# Designing a minibinder against a Chloroflexota carbon monoxide dehydrogenase

The target, carbon monoxide dehydrogenase from Chloroflexota (possibly a single domain of it): MIIEGEHTFKGPREVVYDMFNDPNALATAVPGMQKLVKVDDTHYEGAINLRIGPINASFAGVLSLSDENPPESCTLNIDGKGMAGFAKGVGKVHFTDLGDNSTLLKYAGDVNIGGTLASVGQRMIDSVAKSMIKSGLEKLEKTLEERWQQK

The starting binder, a 69-residue miniprotein: SEDEDLLEELEDVAEDFDDKRLIELAESIAFIQGDEEIQRFLDDFVASGDEDIYDFIDAFRDFVRERNQ

Co-folded model of the target and the binder:
Amino acid sequence: MIIEGEHTFKGPREVVYDMFNDPNALATAVPGMQKLVKVDDTHYEGAINLRIGPINASFAGVLSLSDENPPESCTLNIDGKGMAGFAKGVGKVHFTDLGDNSTLLKYAGDVNIGGTLASVGQRMIDSVAKSMIKSGLEKLEKTLEERWQQK
Amino acid sequence: SEDEDLLEELEDVAEDFDDKRLIELAESIAFIQGDEEIQRFLDDFVASGDEDIYDFIDAFRDFVRERNQ
């Protein structure tokens, strides 16, 4: 499954980048996230509850960061599995300073879905994934408001 | 709005989904959003026994309209 898109954050690139590298911010942004614990400088362990079509399932796995080039780019890696199947993927994220305290995020990734989870069909998986990313970016935007903009 | 975006997604996939799959997608997205009002709307629609996909879309559109008053 190919994932790609853009989002403009209302905040400086350094603040946005630091938010993406903060497990507390990521845990808040991921729908169904039960736990996300830092296990070393670049690895996090977590558990997530998801509903995808007719499937309600728990997954556990690892989120890791690689190819870090702060505050410009990094690579996100996910490797999650549970009784319903697995999701394994890589995503590249790039942050462009637009000026005026605005930052353009571009992301591109590939996620492999298998097991019982894959049987719900590609169109269902694509639509759910699109919604998860959109929800996550919106929650990160709210976290950015709390960290950067005073109300 | 998030409601209008969900409605658009449901309308876009309606050509490819039957009523059951469209409701399952809506349930998945309502879970992602943590939206208990949408979850309750979906439960009520399923309980009604209506199996027409366009009745579902019309009912959801009315729900969105009422909620955003």

The site on the target combines a helical face, from Arg123 to Lys139, with a strand, Asn49 to Ile52, and the loop residues Pro31, Gly32, Gly53 and Pro54. The binder's first helix lines up acidic side chains along the target's helical face, while its second lies between that face and the strand.

All structures and outcomes here come from prediction, and real binding may differ. Each variant is made from the best design so far and compared with it.

## Phenylalanine 17 to isoleucine, glutamate 24 to asparagine, leucine 25 to phenylalanine

This variant is predicted to bind far worse. In the starting binder, Phe17 and Leu25 share the target's Met124, and Glu24 rests against the target's Gly53 and Pro54. The variant has no reliable placement, and the three replacements cannot be judged separately.

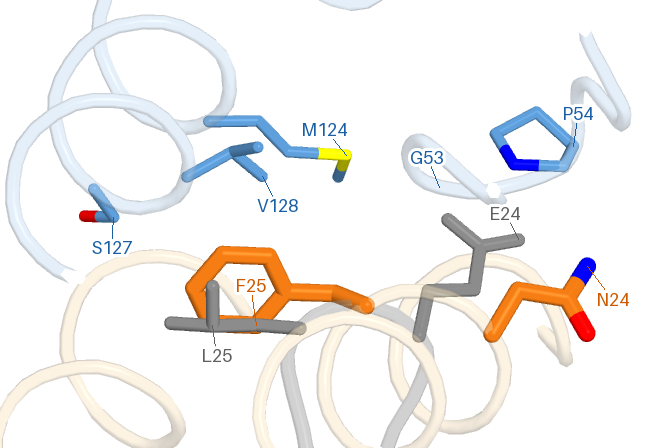
Glutamate 24 to asparagine and leucine 25 to phenylalanine near target Gly53, Pro54 and Met124, with old side chains gray, new ones orange and target residues blue. The close-ups each come from a single predicted structure, whose polar contacts are dashed; some don't hold up in repeat predictions, and the text doesn't count them.

## Phenylalanine 17 to valine

Computed binding goes down. The binder's Phe17 reaches from a loop to lie against the target's Arg123 and Met124. Valine is probably too short to cover that surface, though the complex is too uncertain to show it.

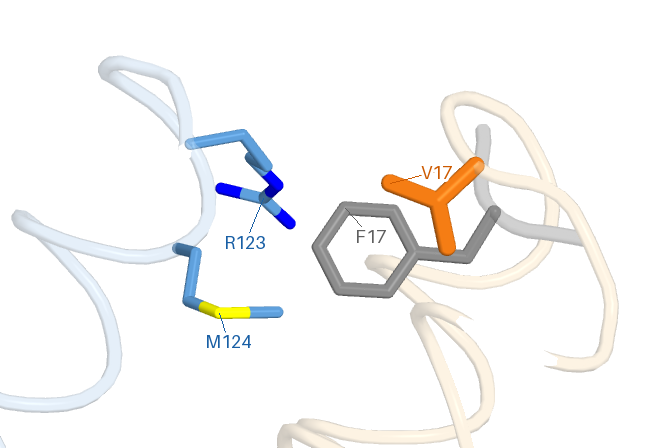
Phenylalanine 17 to valine, with target Arg123 and Met124.

## Glutamate 2 to histidine, aspartate 5 to glutamate, glutamate 9 to tryptophan

The predicted effect is strongly negative, and no dependable complex emerges. In the binder's first helix, Asp5 pairs with the target's Lys134, while Glu9 pairs with the target's Lys130 and hydrogen-bonds to its Ser127. Tryptophan cannot form a salt bridge, which makes position 9 a plausible, unproven culprit.

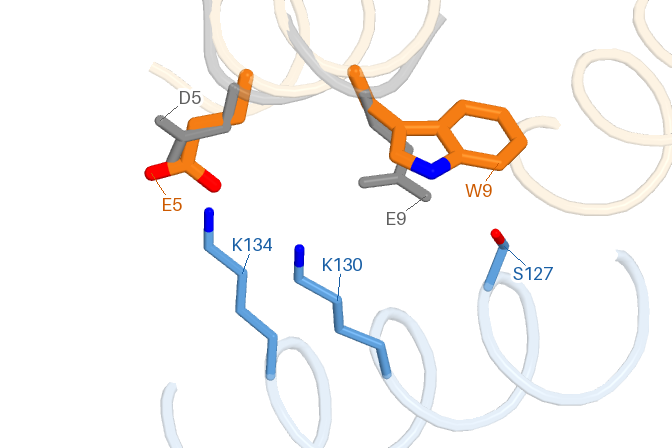
Glutamate 9 to tryptophan and aspartate 5 to glutamate, overlaid on the earlier pose beside target Ser127, Lys130 and Lys134.

## Glutamate 27 to aspartate, isoleucine 29 to arginine, isoleucine 32 to methionine

Computed binding falls sharply, leaving the binder's position unresolved. All three sit in its second helix, where Glu27 pairs with the target's Arg51 and both isoleucines touch the target's Ser131. A shorter acid or a long cation could each upset this closely packed stretch.

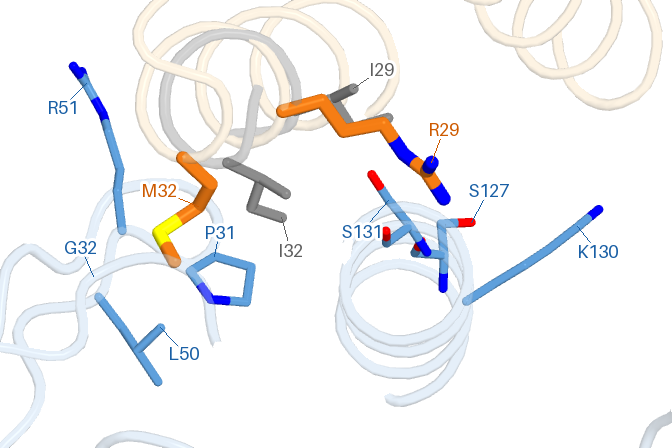
Isoleucine 32 to methionine and isoleucine 29 to arginine, overlaid on the earlier pose near target Pro31, Arg51 and Ser131.

## Glutamate 2 to arginine

The variant is predicted to bind far better and becomes the best design so far. Glu2, at the start of the binder's first helix, puts a negative charge near the target's Glu138. Arginine only grazes that residue, so the gain probably reflects relief of repulsion and a more favorable local charge. Further along, the binder's Glu9 now packs against the target's Ser127, and Asp12 gains a backbone hydrogen bond with the target's Arg123.

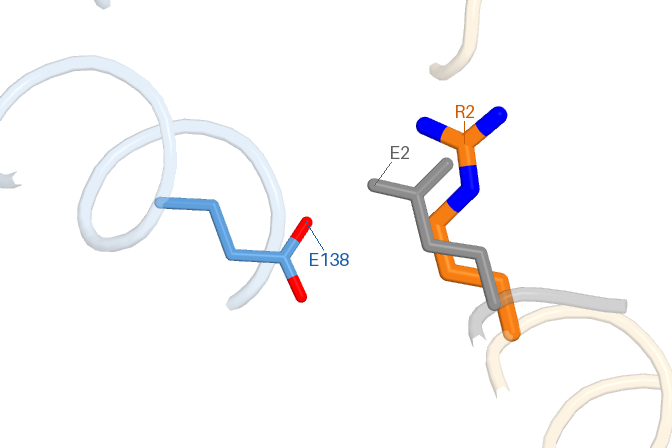
Glutamate 2 to arginine, with target Glu138.

## Phenylalanine 31 to tyrosine

Here the predicted effect is negative, so Phe31 stays. Either ring, projecting from the binder's second helix, lies against the target's Arg51. The added hydroxyl finds no hydrogen-bond partner on the target, but the contacts do not otherwise explain the loss.

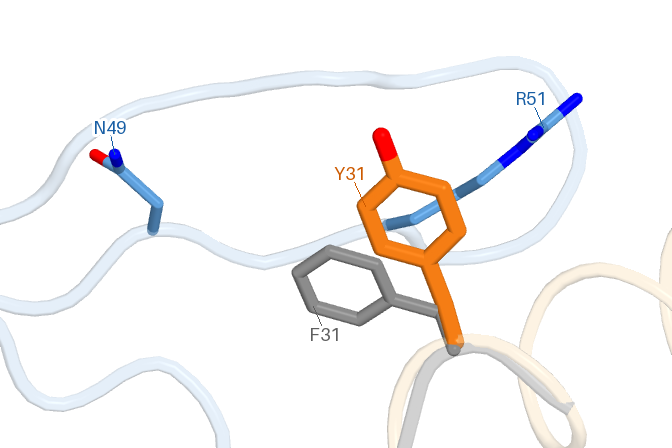
Phenylalanine 31 to tyrosine, with target Asn49 and Arg51.

## Aspartate 16 to glutamate, leucine 25 to phenylalanine, phenylalanine 31 to leucine

Together these are predicted to bind far worse. The binder's Glu16 keeps the salt bridge to the target's Arg123, Leu31 still meets the target's Arg51, and Phe25 even extends to the target's Val128. The binder's Ile32 loses the target's Ser131, but new salt bridges form elsewhere, so the contacts hardly account for so large a drop.

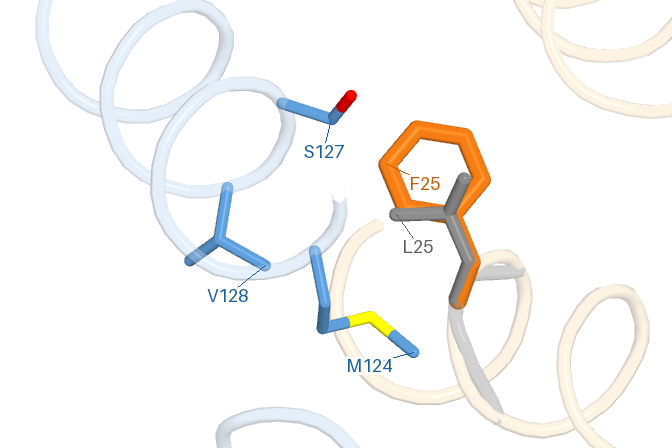
Leucine 25 to phenylalanine, with target Met124, Ser127 and Val128.

## Aspartate 16 to tyrosine, isoleucine 29 to histidine, isoleucine 32 to phenylalanine

Computed binding goes down steeply, with no trustworthy arrangement of the chains. The variant removes the binder acid that pairs with the target's Arg123 and puts rings in place of both isoleucines beside the target's Ser131. Lost charge pairing or altered packing could be responsible.

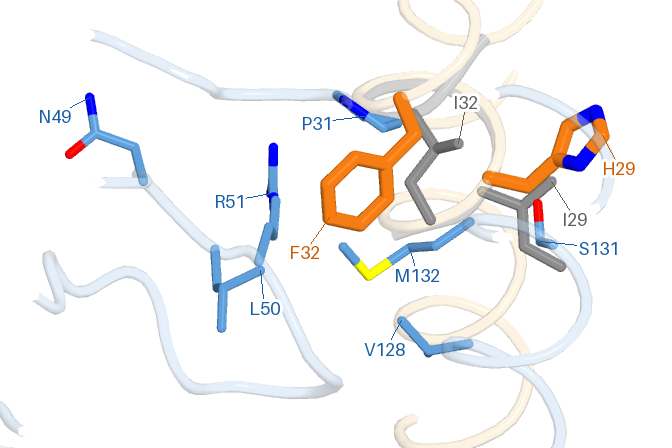
Isoleucine 32 to phenylalanine and isoleucine 29 to histidine, overlaid on the earlier pose near target Pro31, Ser131 and Met132.

## Arginine 21 to tyrosine

This single replacement has a strongly negative predicted effect. Arg21, early in the binder's second helix, hydrogen-bonds to the backbone of the target's Val120 and leans on its Met124. A rigid ring may fit poorly where a flexible chain sits, but the variant's placement is too doubtful to confirm that.

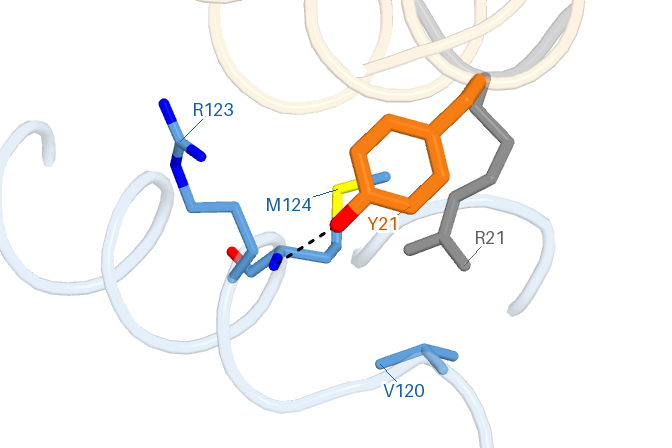
Arginine 21 to tyrosine, with target Val120, Arg123 and Met124.

## Valine 13 to alanine, glutamate 24 to tryptophan, serine 28 to glutamate

The variant is predicted to bind much worse. The binder's Ala13 nearly loses the target's Arg123, while Trp24 stays against the target's Gly53 and Pro54. More suggestive is the binder's Ser28, which hydrogen-bonds to the target backbone at Arg51 and Gly53. Glutamate gives up those bonds and puts a charge against the target's hydrophobic Ile52 and Val128, a likely penalty. The binder's Glu9 also switches from the target's Lys130 to its Arg123.

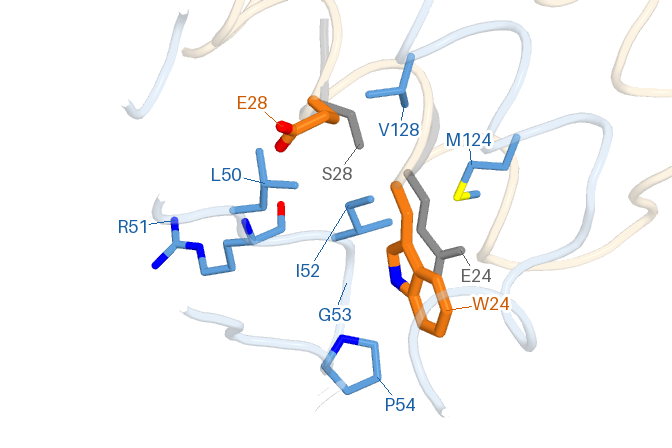
Serine 28 to glutamate and glutamate 24 to tryptophan, near target Arg51, Ile52, Gly53, Pro54 and Val128.

## Glutamate 24 to tyrosine

Computed binding drops a long way. Tyrosine touches the target's Gly53 and Pro54 just as glutamate does, but the binder's Ser28, one turn along, loses its hydrogen bond to that glycine. A bulky ring may hold the helix off the target's loop, which would also fit the result with tryptophan here.

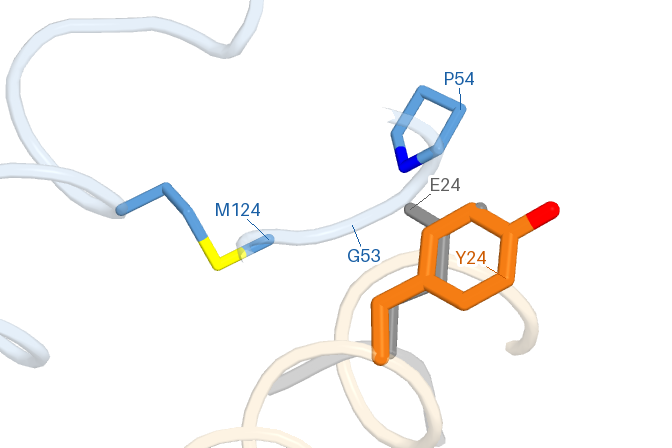
Glutamate 24 to tyrosine, with target Gly53, Pro54 and Met124.

## Arginine 2 to asparagine, aspartate 16 to lysine, phenylalanine 31 to histidine

The predicted effect is heavily negative. The binder's Asn2 hydrogen-bonds to the target's Glu138, and His31 remains against the target's Arg51. Lys16, however, turns a salt bridge with the target's Arg123 into a meeting of like charges, and the binder's Asp12 loses its bond to that arginine. The charge reversal is the likeliest cause, though it is not isolated.

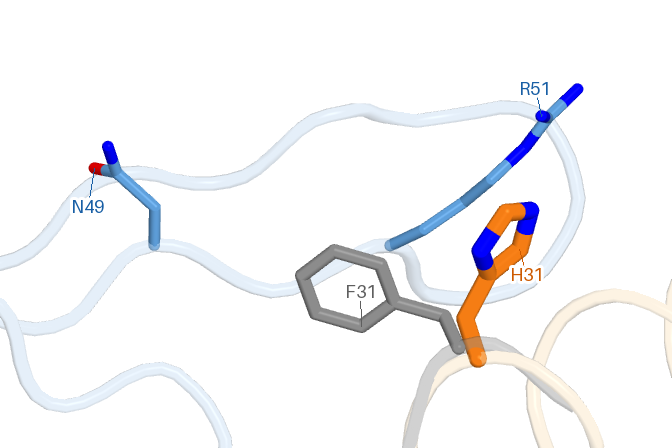
Phenylalanine 31 to histidine, with target Asn49 and Arg51.

## Leucine 25 to tryptophan, isoleucine 32 to tyrosine, valine 64 to isoleucine

This combination is predicted to bind better, and all three replacements carry forward. Like leucine, the binder's Trp25 packs against the target's Met124, and it adds a hydrogen bond to the target's Ser127. Tyr32 keeps isoleucine's contacts with the target's Pro31 and Met132, trades Ser131 for Arg51 and Val128, and hydrogen-bonds to the Arg51 backbone. Its own backbone bonds to the target's Ser135. Both rings offer hydrophobic surface with a polar group, which seems to suit this mixed site.

Position 64, in the binder's fourth helix, makes no lasting target contact. Elsewhere, the binder's Arg2 and Asp12 form salt bridges with the target's Glu138 and Arg123, while Glu27 loses its bridge to the target's Arg51. No single replacement can claim the gain.

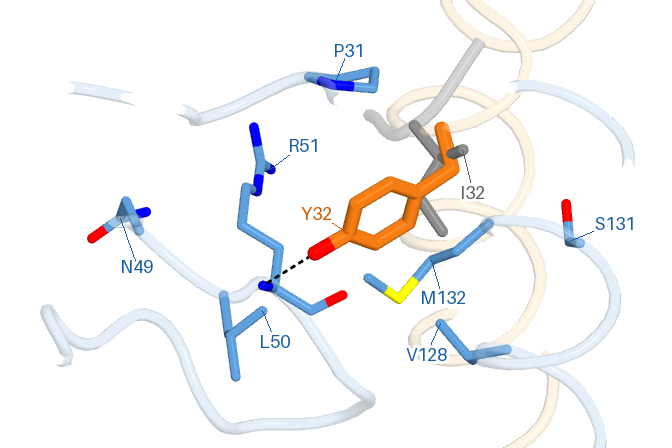
Isoleucine 32 to tyrosine, near target Pro31, Arg51, Val128 and Met132.

## Aspartate 19 to valine, arginine 21 to glutamate, phenylalanine 31 to tyrosine

Computed binding goes up, making this the best design so far. The binder's Tyr31 keeps phenylalanine's packing against the target's Pro31 and Arg51 and adds a hydrogen bond to the target's Gly32 backbone. The same replacement scored worse earlier, so the neighboring Tyr32 may now position the ring to give its hydroxyl a partner.

The binder's Val19 has no steady hold on the target, and Glu21 surrenders the bond to the target's Val120, which is evidently dispensable in this setting. Either replacement could still contribute.

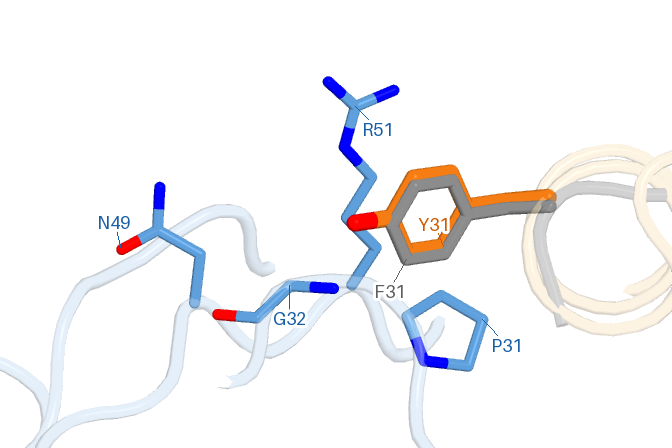
Phenylalanine 31 to tyrosine, with target Pro31, Gly32, Asn49 and Arg51.

## Isoleucine 29 to valine

Computed binding is essentially unchanged, and Ile29 stays. By now this binder residue only brushes the target's Ser127 and Ser131. Valine settles against Ser131, suggesting that either branched side chain will serve.

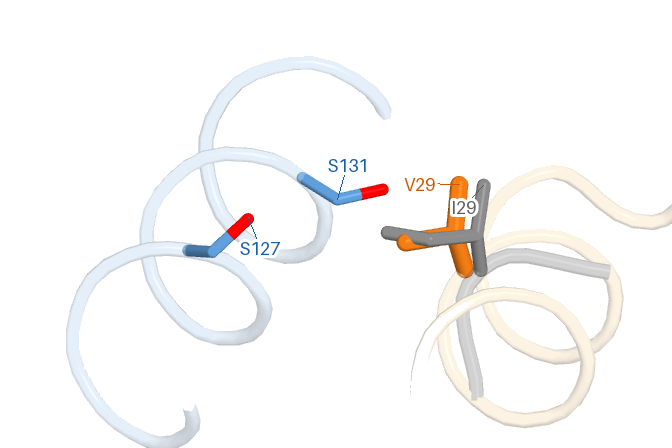
Isoleucine 29 to valine, with target Ser127 and Ser131.

## Tyrosine 32 to leucine

The variant is predicted to bind worse. Leucine still meets the target's Pro31 and Met132 and picks up Ser131, but the hydrogen bonds to the target's Arg51 and Ser135 disappear. The binder's Ser28 also loses its Arg51 backbone bond, and Tyr31 leaves the target's Pro31. Although the binder's Glu27 regains its salt bridge, Tyr32 appears more valuable, perhaps because it organizes its neighbors.

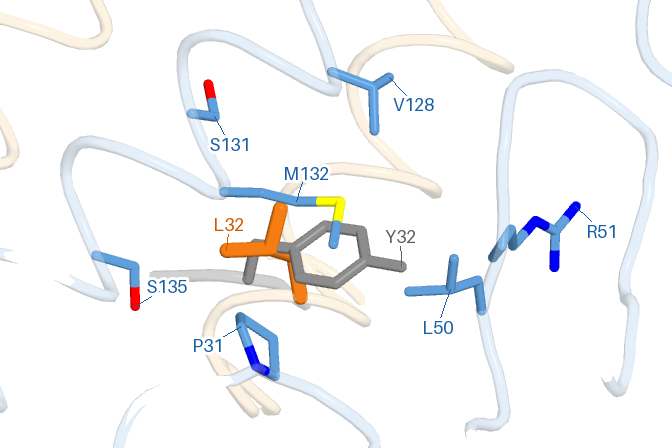
Tyrosine 32 to leucine, near target Pro31, Arg51, Val128, Met132 and Ser135.

## Aspartate 12 to leucine, isoleucine 29 to methionine, tyrosine 31 to asparagine

The predicted effect is large and negative. The binder's Leu12 loses the backbone hydrogen bond with the target's Arg123. Asn31 scarcely reaches the target's Arg51 and abandons its Pro31 and Gly32. The binder's Met29 gains packing against the target's Val128 and Ser131, apparently too little to compensate.

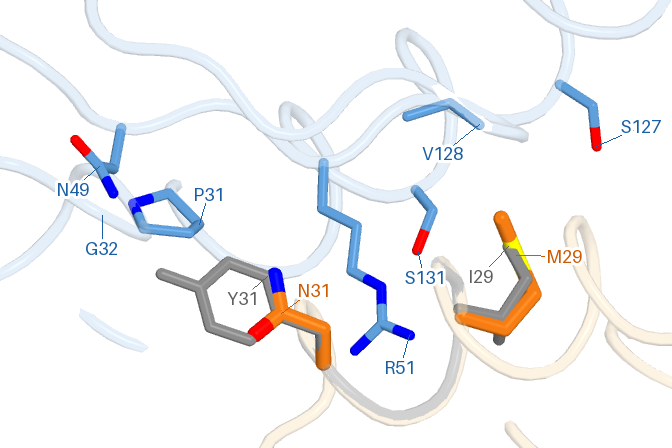
Tyrosine 31 to asparagine and isoleucine 29 to methionine, near target Pro31, Gly32, Arg51, Val128 and Ser131.

## Glutamate 9 to methionine, tyrosine 32 to threonine, glutamine 33 to histidine

This variant is predicted to bind far worse and cannot be placed with confidence. The binder's Gln33 is only marginally involved, so the likelier losses are Glu9's salt bridge to the target's Lys130 and Tyr32's reach across to the target's strand.

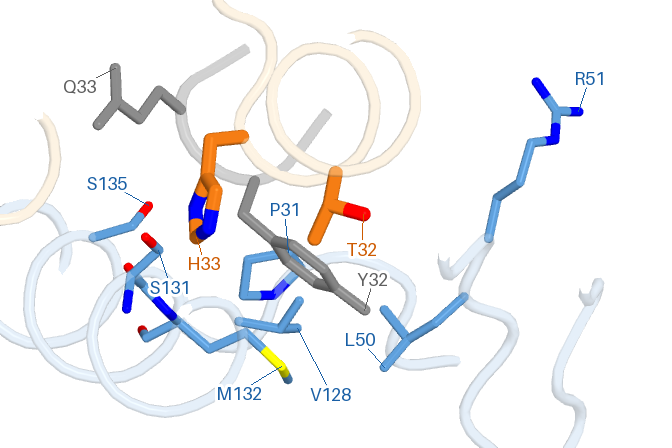
Tyrosine 32 to threonine and glutamine 33 to histidine, near target Pro31, Arg51, Ser131 and Ser135.

## Tyrosine 31 to aspartate, tyrosine 32 to tryptophan, glutamine 33 to aspartate

Computed binding goes down. The binder's Asp31 touches the target's Arg51 without forming a salt bridge. Trp32 packs against the target's Val30, Pro31, Leu50 and Met132, and Asp33 hydrogen-bonds to the target's Ser135. Yet the bonds made by both tyrosines are gone, as are the binder's Ser28 bond to Arg51 and Arg2 bridge to Glu138. Hydrophobic contact seems an inadequate substitute.

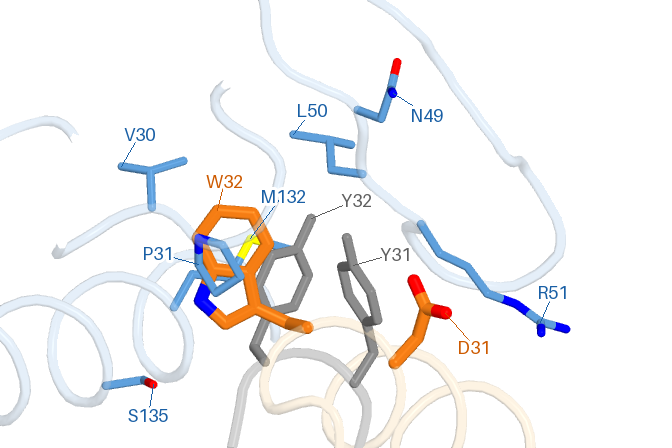
Tyrosine 32 to tryptophan and tyrosine 31 to aspartate, near target Val30, Pro31, Leu50, Arg51 and Met132.

## The final design

The best design overall carries Arg2, Val19, Glu21, Trp25, Tyr31, Tyr32 and Ile64. It is predicted to bind far better than the starting binder, with a confidently modelled interface.

Its sequence: SRDEDLLEELEDVAEDFDVKELIEWAESIAYYQGDEEIQRFLDDFVASGDEDIYDFIDAFRDFIRERNQ

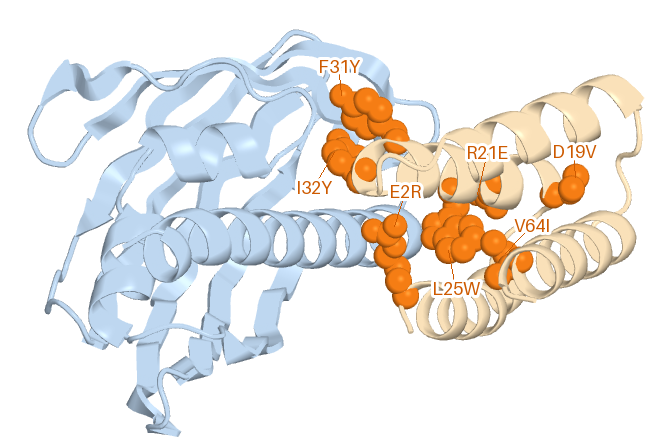
The whole final complex, with the target pale blue, the binder pale orange and side chains that differ from the start as orange spheres.

## What this target wants

Along the target's helical face, the predictions favor complementary charge: arginine at binder position 2 opposite Glu138, glutamate at 9 opposite Lys130, and aspartates at 12 and 16 around Arg123. They also favor covering the target's Met124 with the binder's Phe17 and Trp25. Support is most direct for positions 2 and 17, which were changed alone.

Near the target's strand and loops, they favor side chains that hydrogen-bond to its backbone: a small serine at binder position 28, tyrosine at 32 and, with that in place, tyrosine at 31. Position 29 accepts isoleucine or valine.

The predictions argue against like charges across the interface, tyrosine at binder position 21, bulky rings at 24, and smaller aliphatic side chains in place of Phe17 or Tyr32. Added packing repeatedly fails to raise computed binding when hydrogen bonds to the target's backbone are lost.